Student: The target is large ribosomal subunit protein uL6 from Dehalococcoides mccartyi, and the binder is a nanobody of 119 residues.

Target sequence: MSRIGKMPIKVPLGIKVDINGNDVTVKGPKGTLSRSFRPEVTINREGDYLVVAPVGTDKATRAFFGLSRTLLDNMIVGVKDGFDKNLEIVGVGMRADKDGDKVVFKVGFSHSVTVAPPAGITLSVDGTTKVKVSGINKEDVGQMAAEIRSIRKPDHYMGKGIRYAGEYVRIKPGKAIGKGAK

Starting nanobody: EVKLVESGGGLVQPGGSLRLSCAASGFSVRYYEVGWYRQTPGKQRDLVADIITEYITAYGDSVKGRFTISRDNTKNTVYLQMNSLKPEDTAVYYCARVDDVGDPKFYYWGQGTQVTVSS

Modelled complex:
Amino acid sequence: MSRIGKMPIKVPLGIKVDINGNDVTVKGPKGTLSRSFRPEVTINREGDYLVVAPVGTDKATRAFFGLSRTLLDNMIVGVKDGFDKNLEIVGVGMRADKDGDKVVFKVGFSHSVTVAPPAGITLSVDGTTKVKVSGINKEDVGQMAAEIRSIRKPDHYMGKGIRYAGEYVRIKPGKAIGKGAK
Amino acid sequence: EVKLVESGGGLVQPGGSLRLSCAASGFSVRYYEVGWYRQTPGKQRDLVADIITEYITAYGDSVKGRFTISRDNTKNTVYLQMNSLKPEDTAVYYCARVDDVGDPKFYYWGQGTQVTVSS
């Protein structure tokens, strides 16, 4: 298979990268990220680029190579620009409210649900129905957003719940609820 | 075998505190939804506190601000810290692993521990 298979990763101006064996630290305007990469890959700087290379040709090593390149690129983007994931709440009487660094969701249960974000994640609420998950670690932002959506996934009959912004939720036409005339 | 053992119940005066423990075996509390429920005679088991994920919790309205759920992954134990106890908190407290919310077949219950708040 291809020795690299992927393009080298460009290091933008303003991003500092420190490589010590498989321990990589990247620093940029949004913060600093560090990661220890799998021994199945090597990471070297060549001019303005980072080159990730596998140490072997077996299937597992190729998988670690692909993952490692993606993770390293995400670190650079994260410390440069950051990552956001937007969520929206749909349903009468359903809302999110900020409580310090936490967000309290009222989404049709007999109780509220509180999200206390991990270090490096910021939650913000616009109005009562729009929630933004922000941070420099793409995996952490995505995971937090997915956990929040799973508090109440949108239904296909009323469209009620927490969805990603722009998420298509098909609503069955002509019958919003299974209760008929009786 | 999934097993949950509650302890720490007892008799306490109003305004007092208790800490309940739920020792789990057969699974790791780190990766499962585990919560505390309570029941008075003739009523259904009510949610007290729940760790849904490491970062997402739920509390029953009557205990919010007074009770705190936590866990210690190294001891494989879930705790309920109960402060400012009231006579209305008198109940049997159950620890449960919840695999599918709303389906009783997927709740794994402990035996319960009695909490009595009385002068």

Where do they meet?

Tutor: The site combines a target strand, H111 to V115, its flanking loops, and a helix bearing M144, E147 and I151. Numbering runs sequentially along each chain and follows no antibody scheme. All structures and effects on binding here are computed predictions, not measurements.

The nanobody mainly uses CDR2. Its Y55 and T57 form backbone hydrogen bonds with target A116 and T114, respectively. Y55 also rests against target P118 and M144, and binder I56 against V115, E147 and I151. Binder T53 touches and hydrogen bonds to target E147, while I52 and A58 lean on target V113. From the framework, L47 meets target H111 and K64 hydrogen bonds to target S112. Each trial is compared with the baseline, the best design so far.

Student: What does the substitution T57N in CDR2 do?

Tutor: The modelled interface improves, and T57N enters the baseline. Both threonine and asparagine make the backbone hydrogen bond with target T114, so the contacts do not explain the gain.

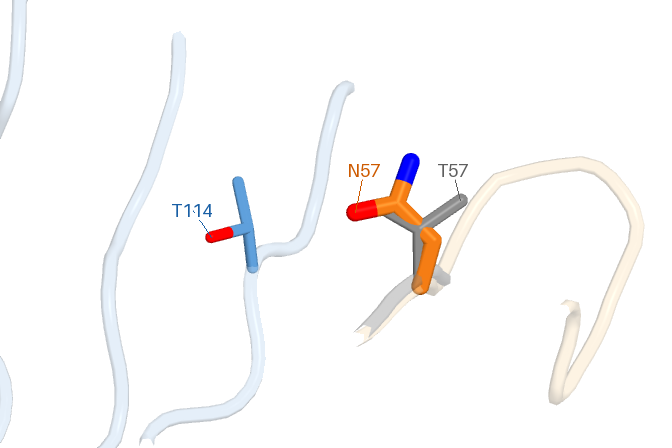
T57N beside target T114, with the old side chain in gray, the new one in orange and the target in blue. Throughout, dashed lines are the polar contacts of just the one model drawn; the text goes by what most predictions agree on, which may be fewer bonds.

Student: What about Y59L, further along CDR2?

Tutor: The modelled interface deteriorates sharply, so Y59 stays. The tyrosine only grazes target H111 and S112, yet with leucine the nanobody has no reliably predicted placement. That leaves no new contacts from which to read a cause.

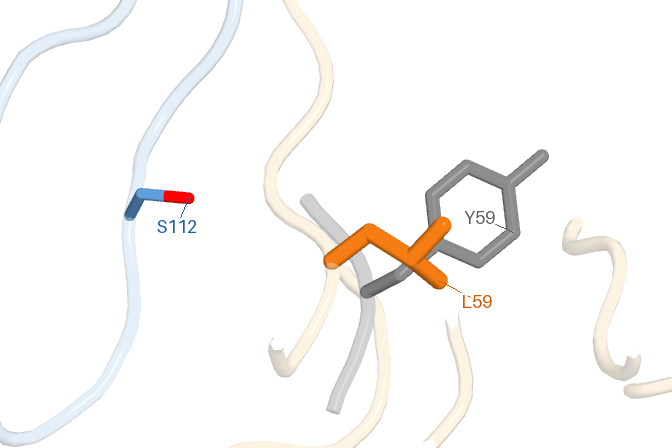
Y59L shown with target S112.

Student: How does P104E in CDR3 fare?

Tutor: It makes the modelled interaction stronger, and the baseline becomes T57N/P104E. Neither residue keeps a consistent contact with the target. Replacing proline frees the backbone and glutamate adds negative charge, so an indirect effect is possible, but that is conjecture.

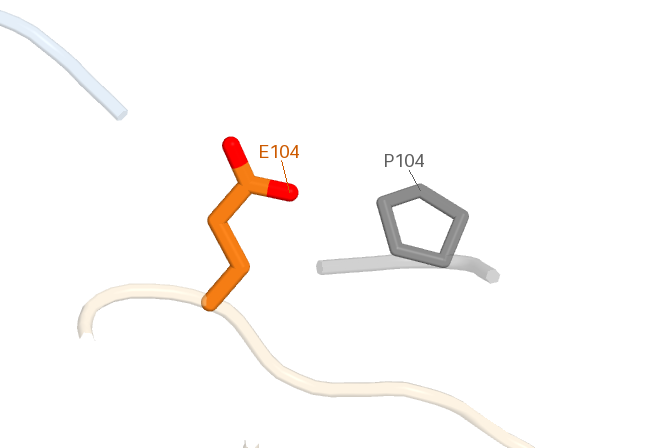
P104E with the old binder laid onto the new pose and no target residue near enough to draw.

Student: Suppose N57T/E104T/F106Y go in together.

Tutor: The modelled interface comes out about the same, and the baseline stands. Position 57 keeps its backbone bond to target T114, while CDR3 positions 104 and 106 have no lasting contact before or after. Binder D103 gains a salt bridge to target K153, and binder I52 leaves target V113. A new salt bridge need not bring a net gain, though the individual effects cannot be separated here.

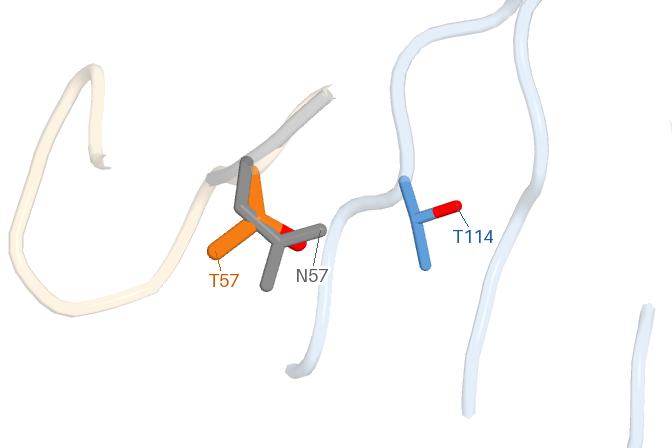
N57T shown with target T114.

Student: And Y59L on the baseline that now includes E104?

Tutor: This time the modelled interaction holds roughly level, and the substitution is not kept. Where tyrosine brushed the strand, L59 makes a backbone hydrogen bond with target S112. Binder A58 shifts from target V113 to H111, binder I52 loses V113, and binder K64 loses its bond to S112, so gains and losses may cancel. The contrast with the earlier Y59L trial suggests that the surrounding sequence matters to the prediction.

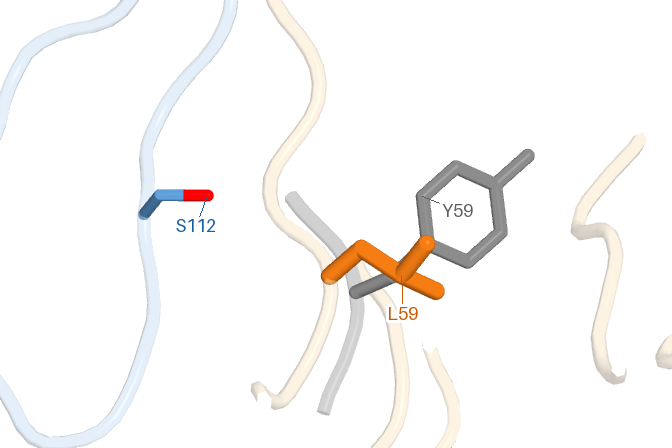
Y59L beside target S112.

Student: What happens with T53K in CDR2?

Tutor: The modelled interaction gets much weaker, and T53 is retained. Lysine still lies against target E147 but lacks threonine's hydrogen bond, and no salt bridge appears despite the opposite charges. Binder I52 and A58 lose target V113, A58 meets H111, and binder Y59 gains a backbone bond to S112. Binder K64 trades target S112 for V104. Perhaps the long side chain fits poorly by the helix and displaces the loop.

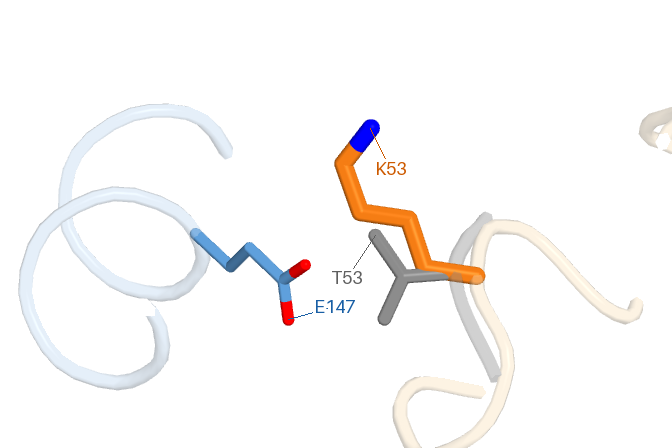
T53K shown with target E147.

Student: What comes of R30E/Y59L/D100K, with a substitution in each CDR?

Tutor: The modelled interface improves slightly, and all three are carried forward. Position 30 has no persistent contact either way, while K100 just reaches target S150, where aspartate had no regular partner. L59 again bonds to the backbone of target S112, and binder A58 meets H111. Framework D61 now rests on target S110 and forms a backbone hydrogen bond with it.

In exchange, binder I52 loses target V113 and binder T53 loses E147. The longer run of backbone pairing plausibly outweighs this, but this trial cannot credit any single substitution.

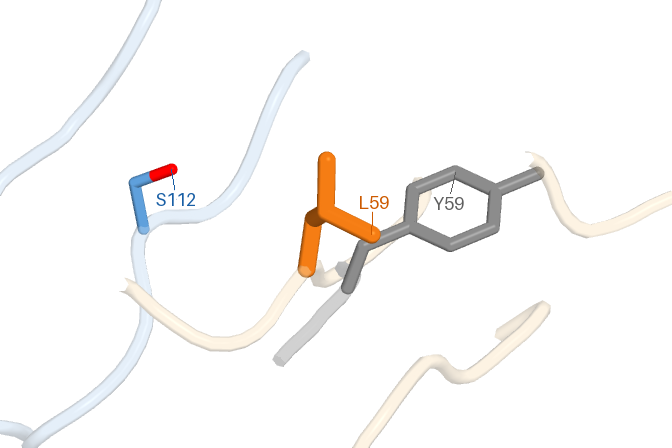
Y59L next to target S112.

Student: Does Y32H in CDR1 change anything?

Tutor: The modelled interaction gets slightly stronger, so H32 joins the baseline. Neither ring is in sustained contact with the target, which leaves this small gain unexplained.

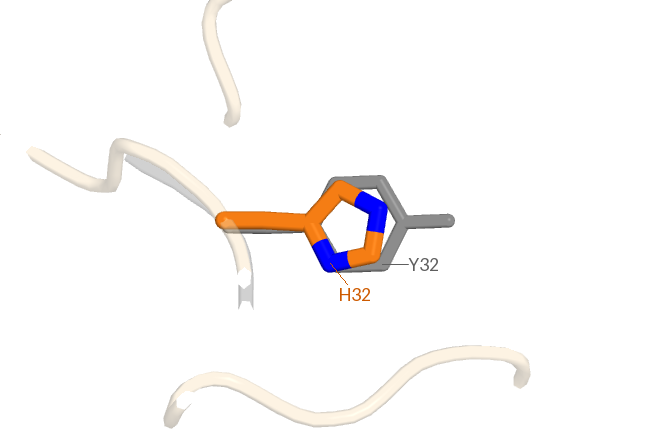
Y32H, with no target residue close enough to draw.

Student: How about L59T?

Tutor: There is little change in the modelled interface, and L59 remains. Threonine preserves the backbone bond with target S112, although binder I56 loses touch with target I151. Since that bond uses main-chain atoms, it makes sense that a small polar residue can also supply it.

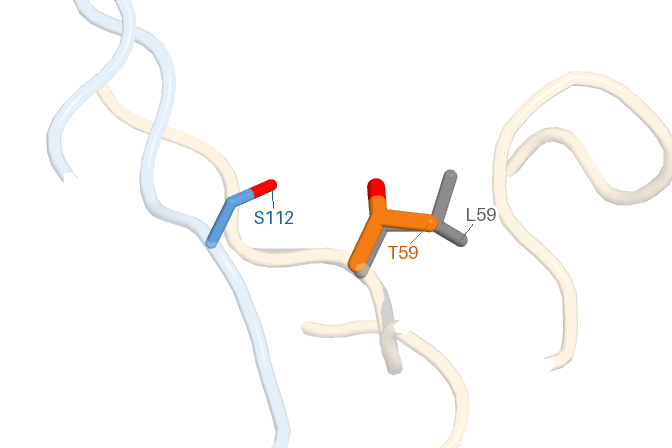
L59T shown with target S112.

Student: What does I56L do in CDR2?

Tutor: It leaves the modelled interaction about as strong as before, so the baseline keeps I56. Leucine covers the same target V115, E147 and I151 and adds V113. Binder I52 also regains V113, and binder T53 recovers its contact and hydrogen bond with E147. This largely hydrophobic patch appears to accept either isomer, and the extra contacts bring no clear benefit.

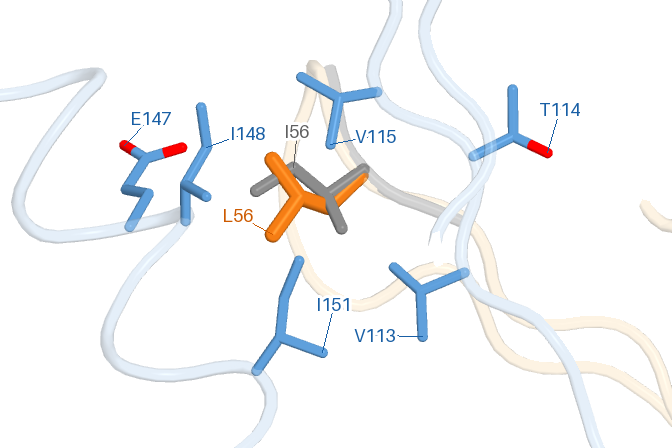
I56L among target V113, T114, V115, E147, I148 and I151.

Student: And F106Y on its own?

Tutor: The modelled interface is essentially unchanged, and F106 stays. Neither aromatic residue settles against the target, so the added hydroxyl has no evident partner there. Binder I56 loses its contact with target I151 at no apparent cost.

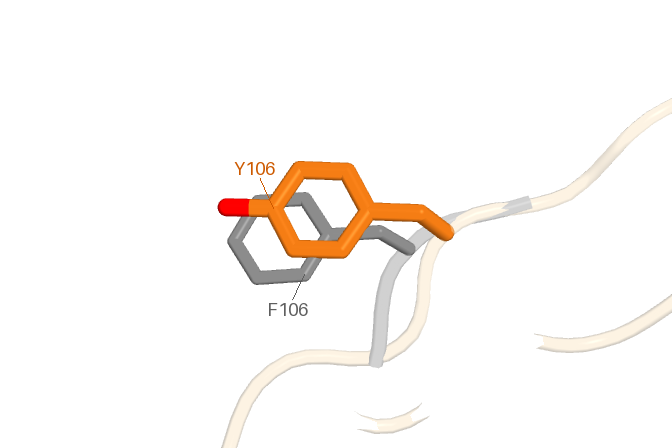
F106Y, with no target residue within drawing range.

Student: What if L59Y restores the tyrosine?

Tutor: The modelled interface deteriorates, so leucine is kept. The backbone bond to target S112 gives way to a glancing contact with H111 and S112. Binder D61 loses its bond and packing with target S110, and binder A58 leaves H111. Binder I52 and T53 recover their contacts with target V113 and E147, apparently without making up the difference. This isolates position 59 and suggests that, in this baseline, leucine suits the extended pairing better than tyrosine.

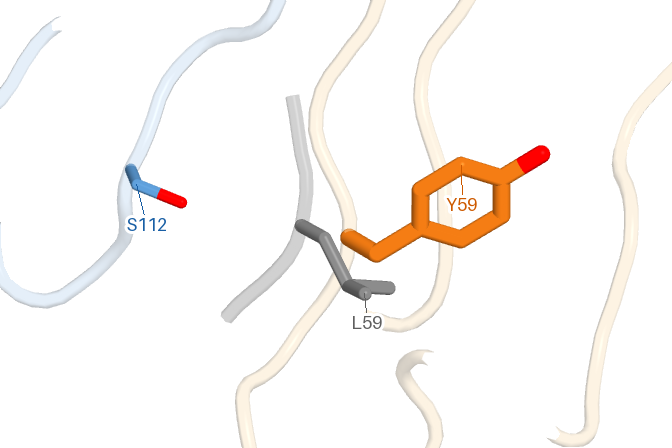
L59Y beside target S112.

Student: What is the effect of Y55F in CDR2?

Tutor: The strength of the modelled interaction hardly moves, and Y55 remains. Phenylalanine keeps the backbone bond with target A116 and lies against P118 and M144 just as tyrosine does. The ring seems sufficient for these nonpolar neighbours, with the hydroxyl adding little.

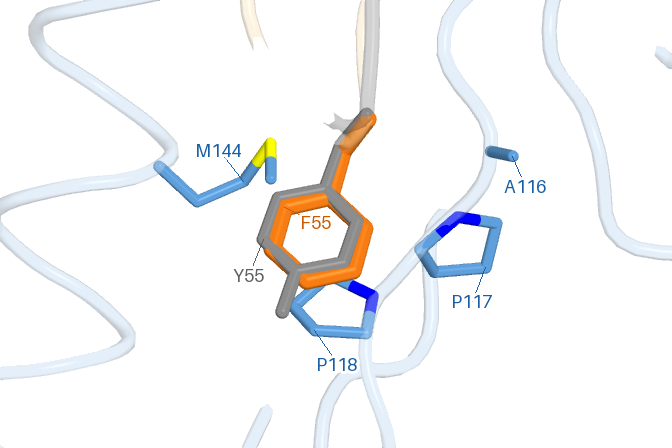
Y55F with target A116, P117, P118 and M144.

Student: How does A58K turn out?

Tutor: The modelled interaction gets weaker, and alanine stays. Lysine still touches target H111, but binder Y55 loses target M144 and binder I56 loses target I151. Both losses are on the helix, so accommodating a long, charged side chain at the strand may pull CDR2 away from it.

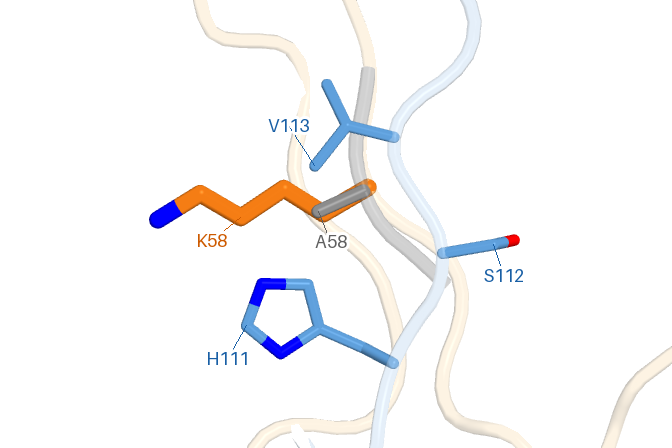
A58K with target H111, S112 and V113.

Student: What about L59M?

Tutor: The modelled interface is on a par with the baseline, which keeps L59. Methionine makes the same backbone bond to target S112, and binder T53 touches target E147 again. Binder K64, which in the baseline sits near the similarly positive target K106, moves clear of it and hydrogen bonds to S112. These changes look helpful chemically but yield no clear gain.

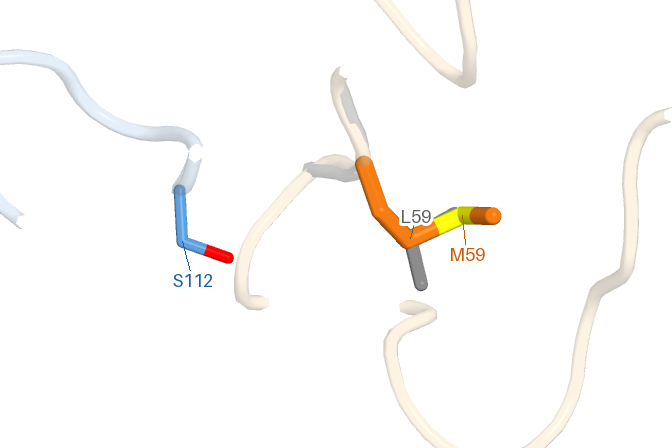
L59M next to target S112.

Student: And G102T in CDR3?

Tutor: The modelled interaction stays about level, so G102 is retained. Neither glycine nor threonine engages the target consistently. Binder K64 again moves away from target K106 without a benefit, hinting that this charge pairing costs little.

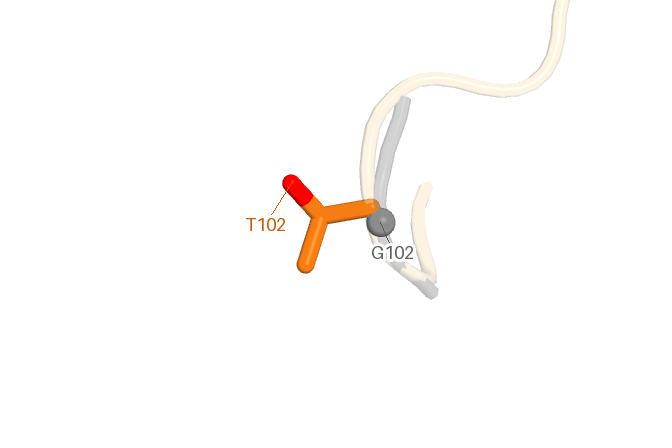
G102T, with no target residue near enough to show.

Student: What does N57L bring?

Tutor: No appreciable change in the modelled interface, and N57 stays. The backbone bond to target T114 persists. Binder T53 gains contact with target E147, binder D61 stops resting on S110 and H111, and binder K64 leaves the vicinity of target K106. Threonine, asparagine and leucine all support the T114 bond, so it seems to ask little of the side chain.

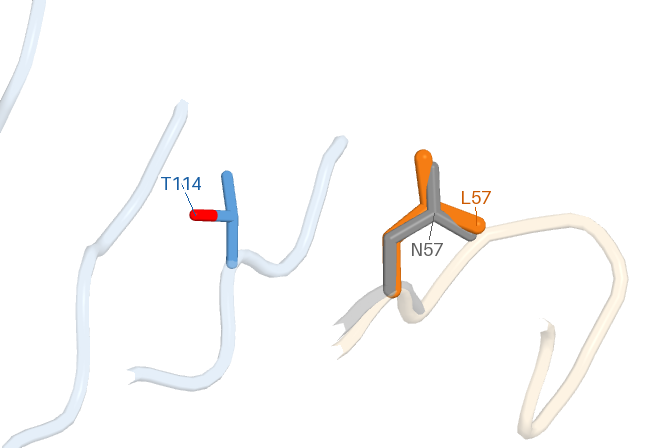
N57L beside target T114.

Student: How do I52K/Y55F/I56Q behave together?

Tutor: The modelled interface deteriorates severely, and none is adopted. In the baseline, I52 skims target V113, Y55 holds A116, P118 and M144, and I56 covers V115, E147 and I151. The variant has no dependable docked arrangement to compare. Because Y55F alone is tolerated, suspicion falls on placing charged or polar groups by a hydrophobic surface, but I52K and I56Q are not tested separately.

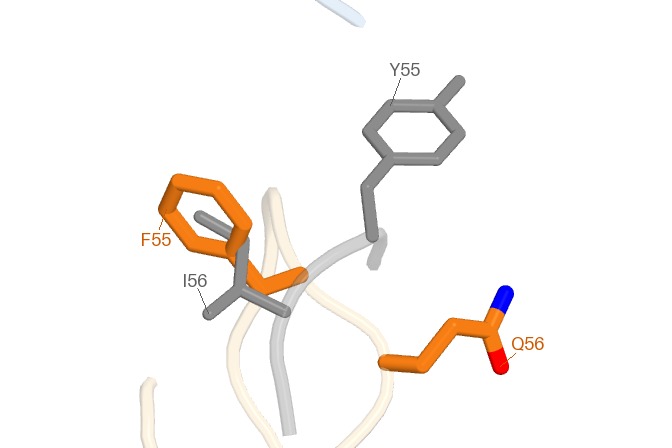
Y55F and I56Q with the old binder laid onto the new pose and no target residue close enough to draw.

Student: What happens with A58T?

Tutor: The modelled interaction becomes far weaker, so A58 stays. Alanine sits against target H111, whereas with threonine the nanobody's position is too uncertain to assign contacts. Together with A58K, this suggests there is little room beyond a methyl group.

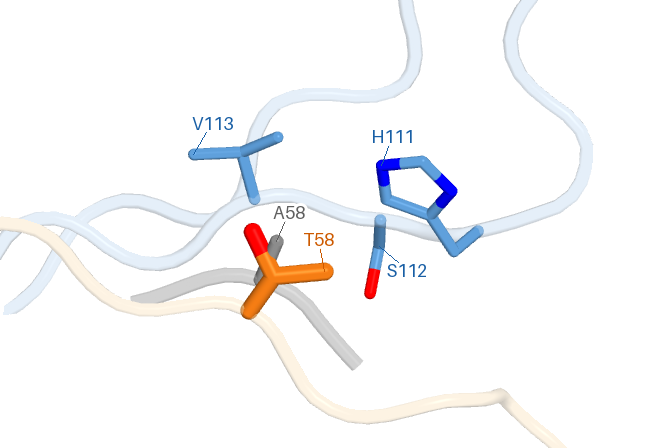
A58T with target H111, S112 and V113.

Student: Which design comes out best overall?

Tutor: The one carrying R30E/Y32H/T57N/Y59L/D100K/P104E. Its modelled interface is greatly improved over the start and is predicted with confidence.

Final nanobody: EVKLVESGGGLVQPGGSLRLSCAASGFSVEYHEVGWYRQTPGKQRDLVADIITEYINALGDSVKGRFTISRDNTKNTVYLQMNSLKPEDTAVYYCARVDKVGDEKFYYWGQGTQVTVSS

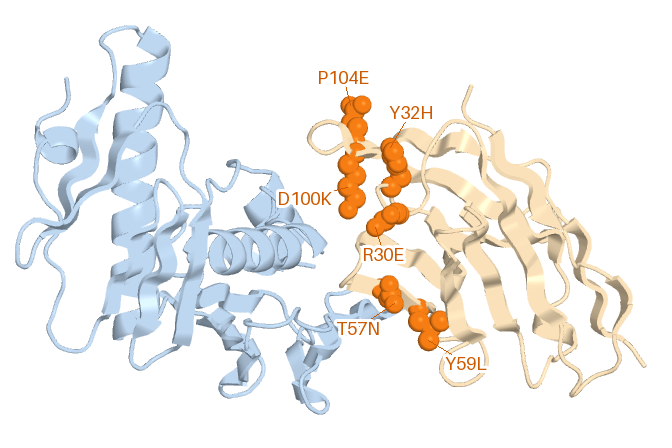
The whole final complex, with the target pale blue, the binder pale orange and the side chains that differ from the start as orange spheres.

Student: So what does this target want from a binder?

Tutor: The predictions favor backbone pairing along the target's strand and adjoining loops: binder 55 with A116, 57 with T114, 59 with S112 and 61 with S110. Around that, they favor an aromatic ring at 55 against target P118 and M144, isoleucine or leucine at 56 against V115 and the helix, and alanine at 58 against H111, which binder L47 and D61 also touch.

Positions 57 and 59 are more permissive. Asparagine beats threonine at 57 in the starting design, and leucine later matches it. At 59, leucine, methionine and threonine do similarly in the final background and tyrosine does worse, though leucine's value depends on the rest of the sequence. H32 and E104 help for reasons the contacts do not reveal.

The predictions argue against larger residues at 58, lysine at 53 despite the nearby target E147, and, less certainly, making 52 and 56 charged or polar together.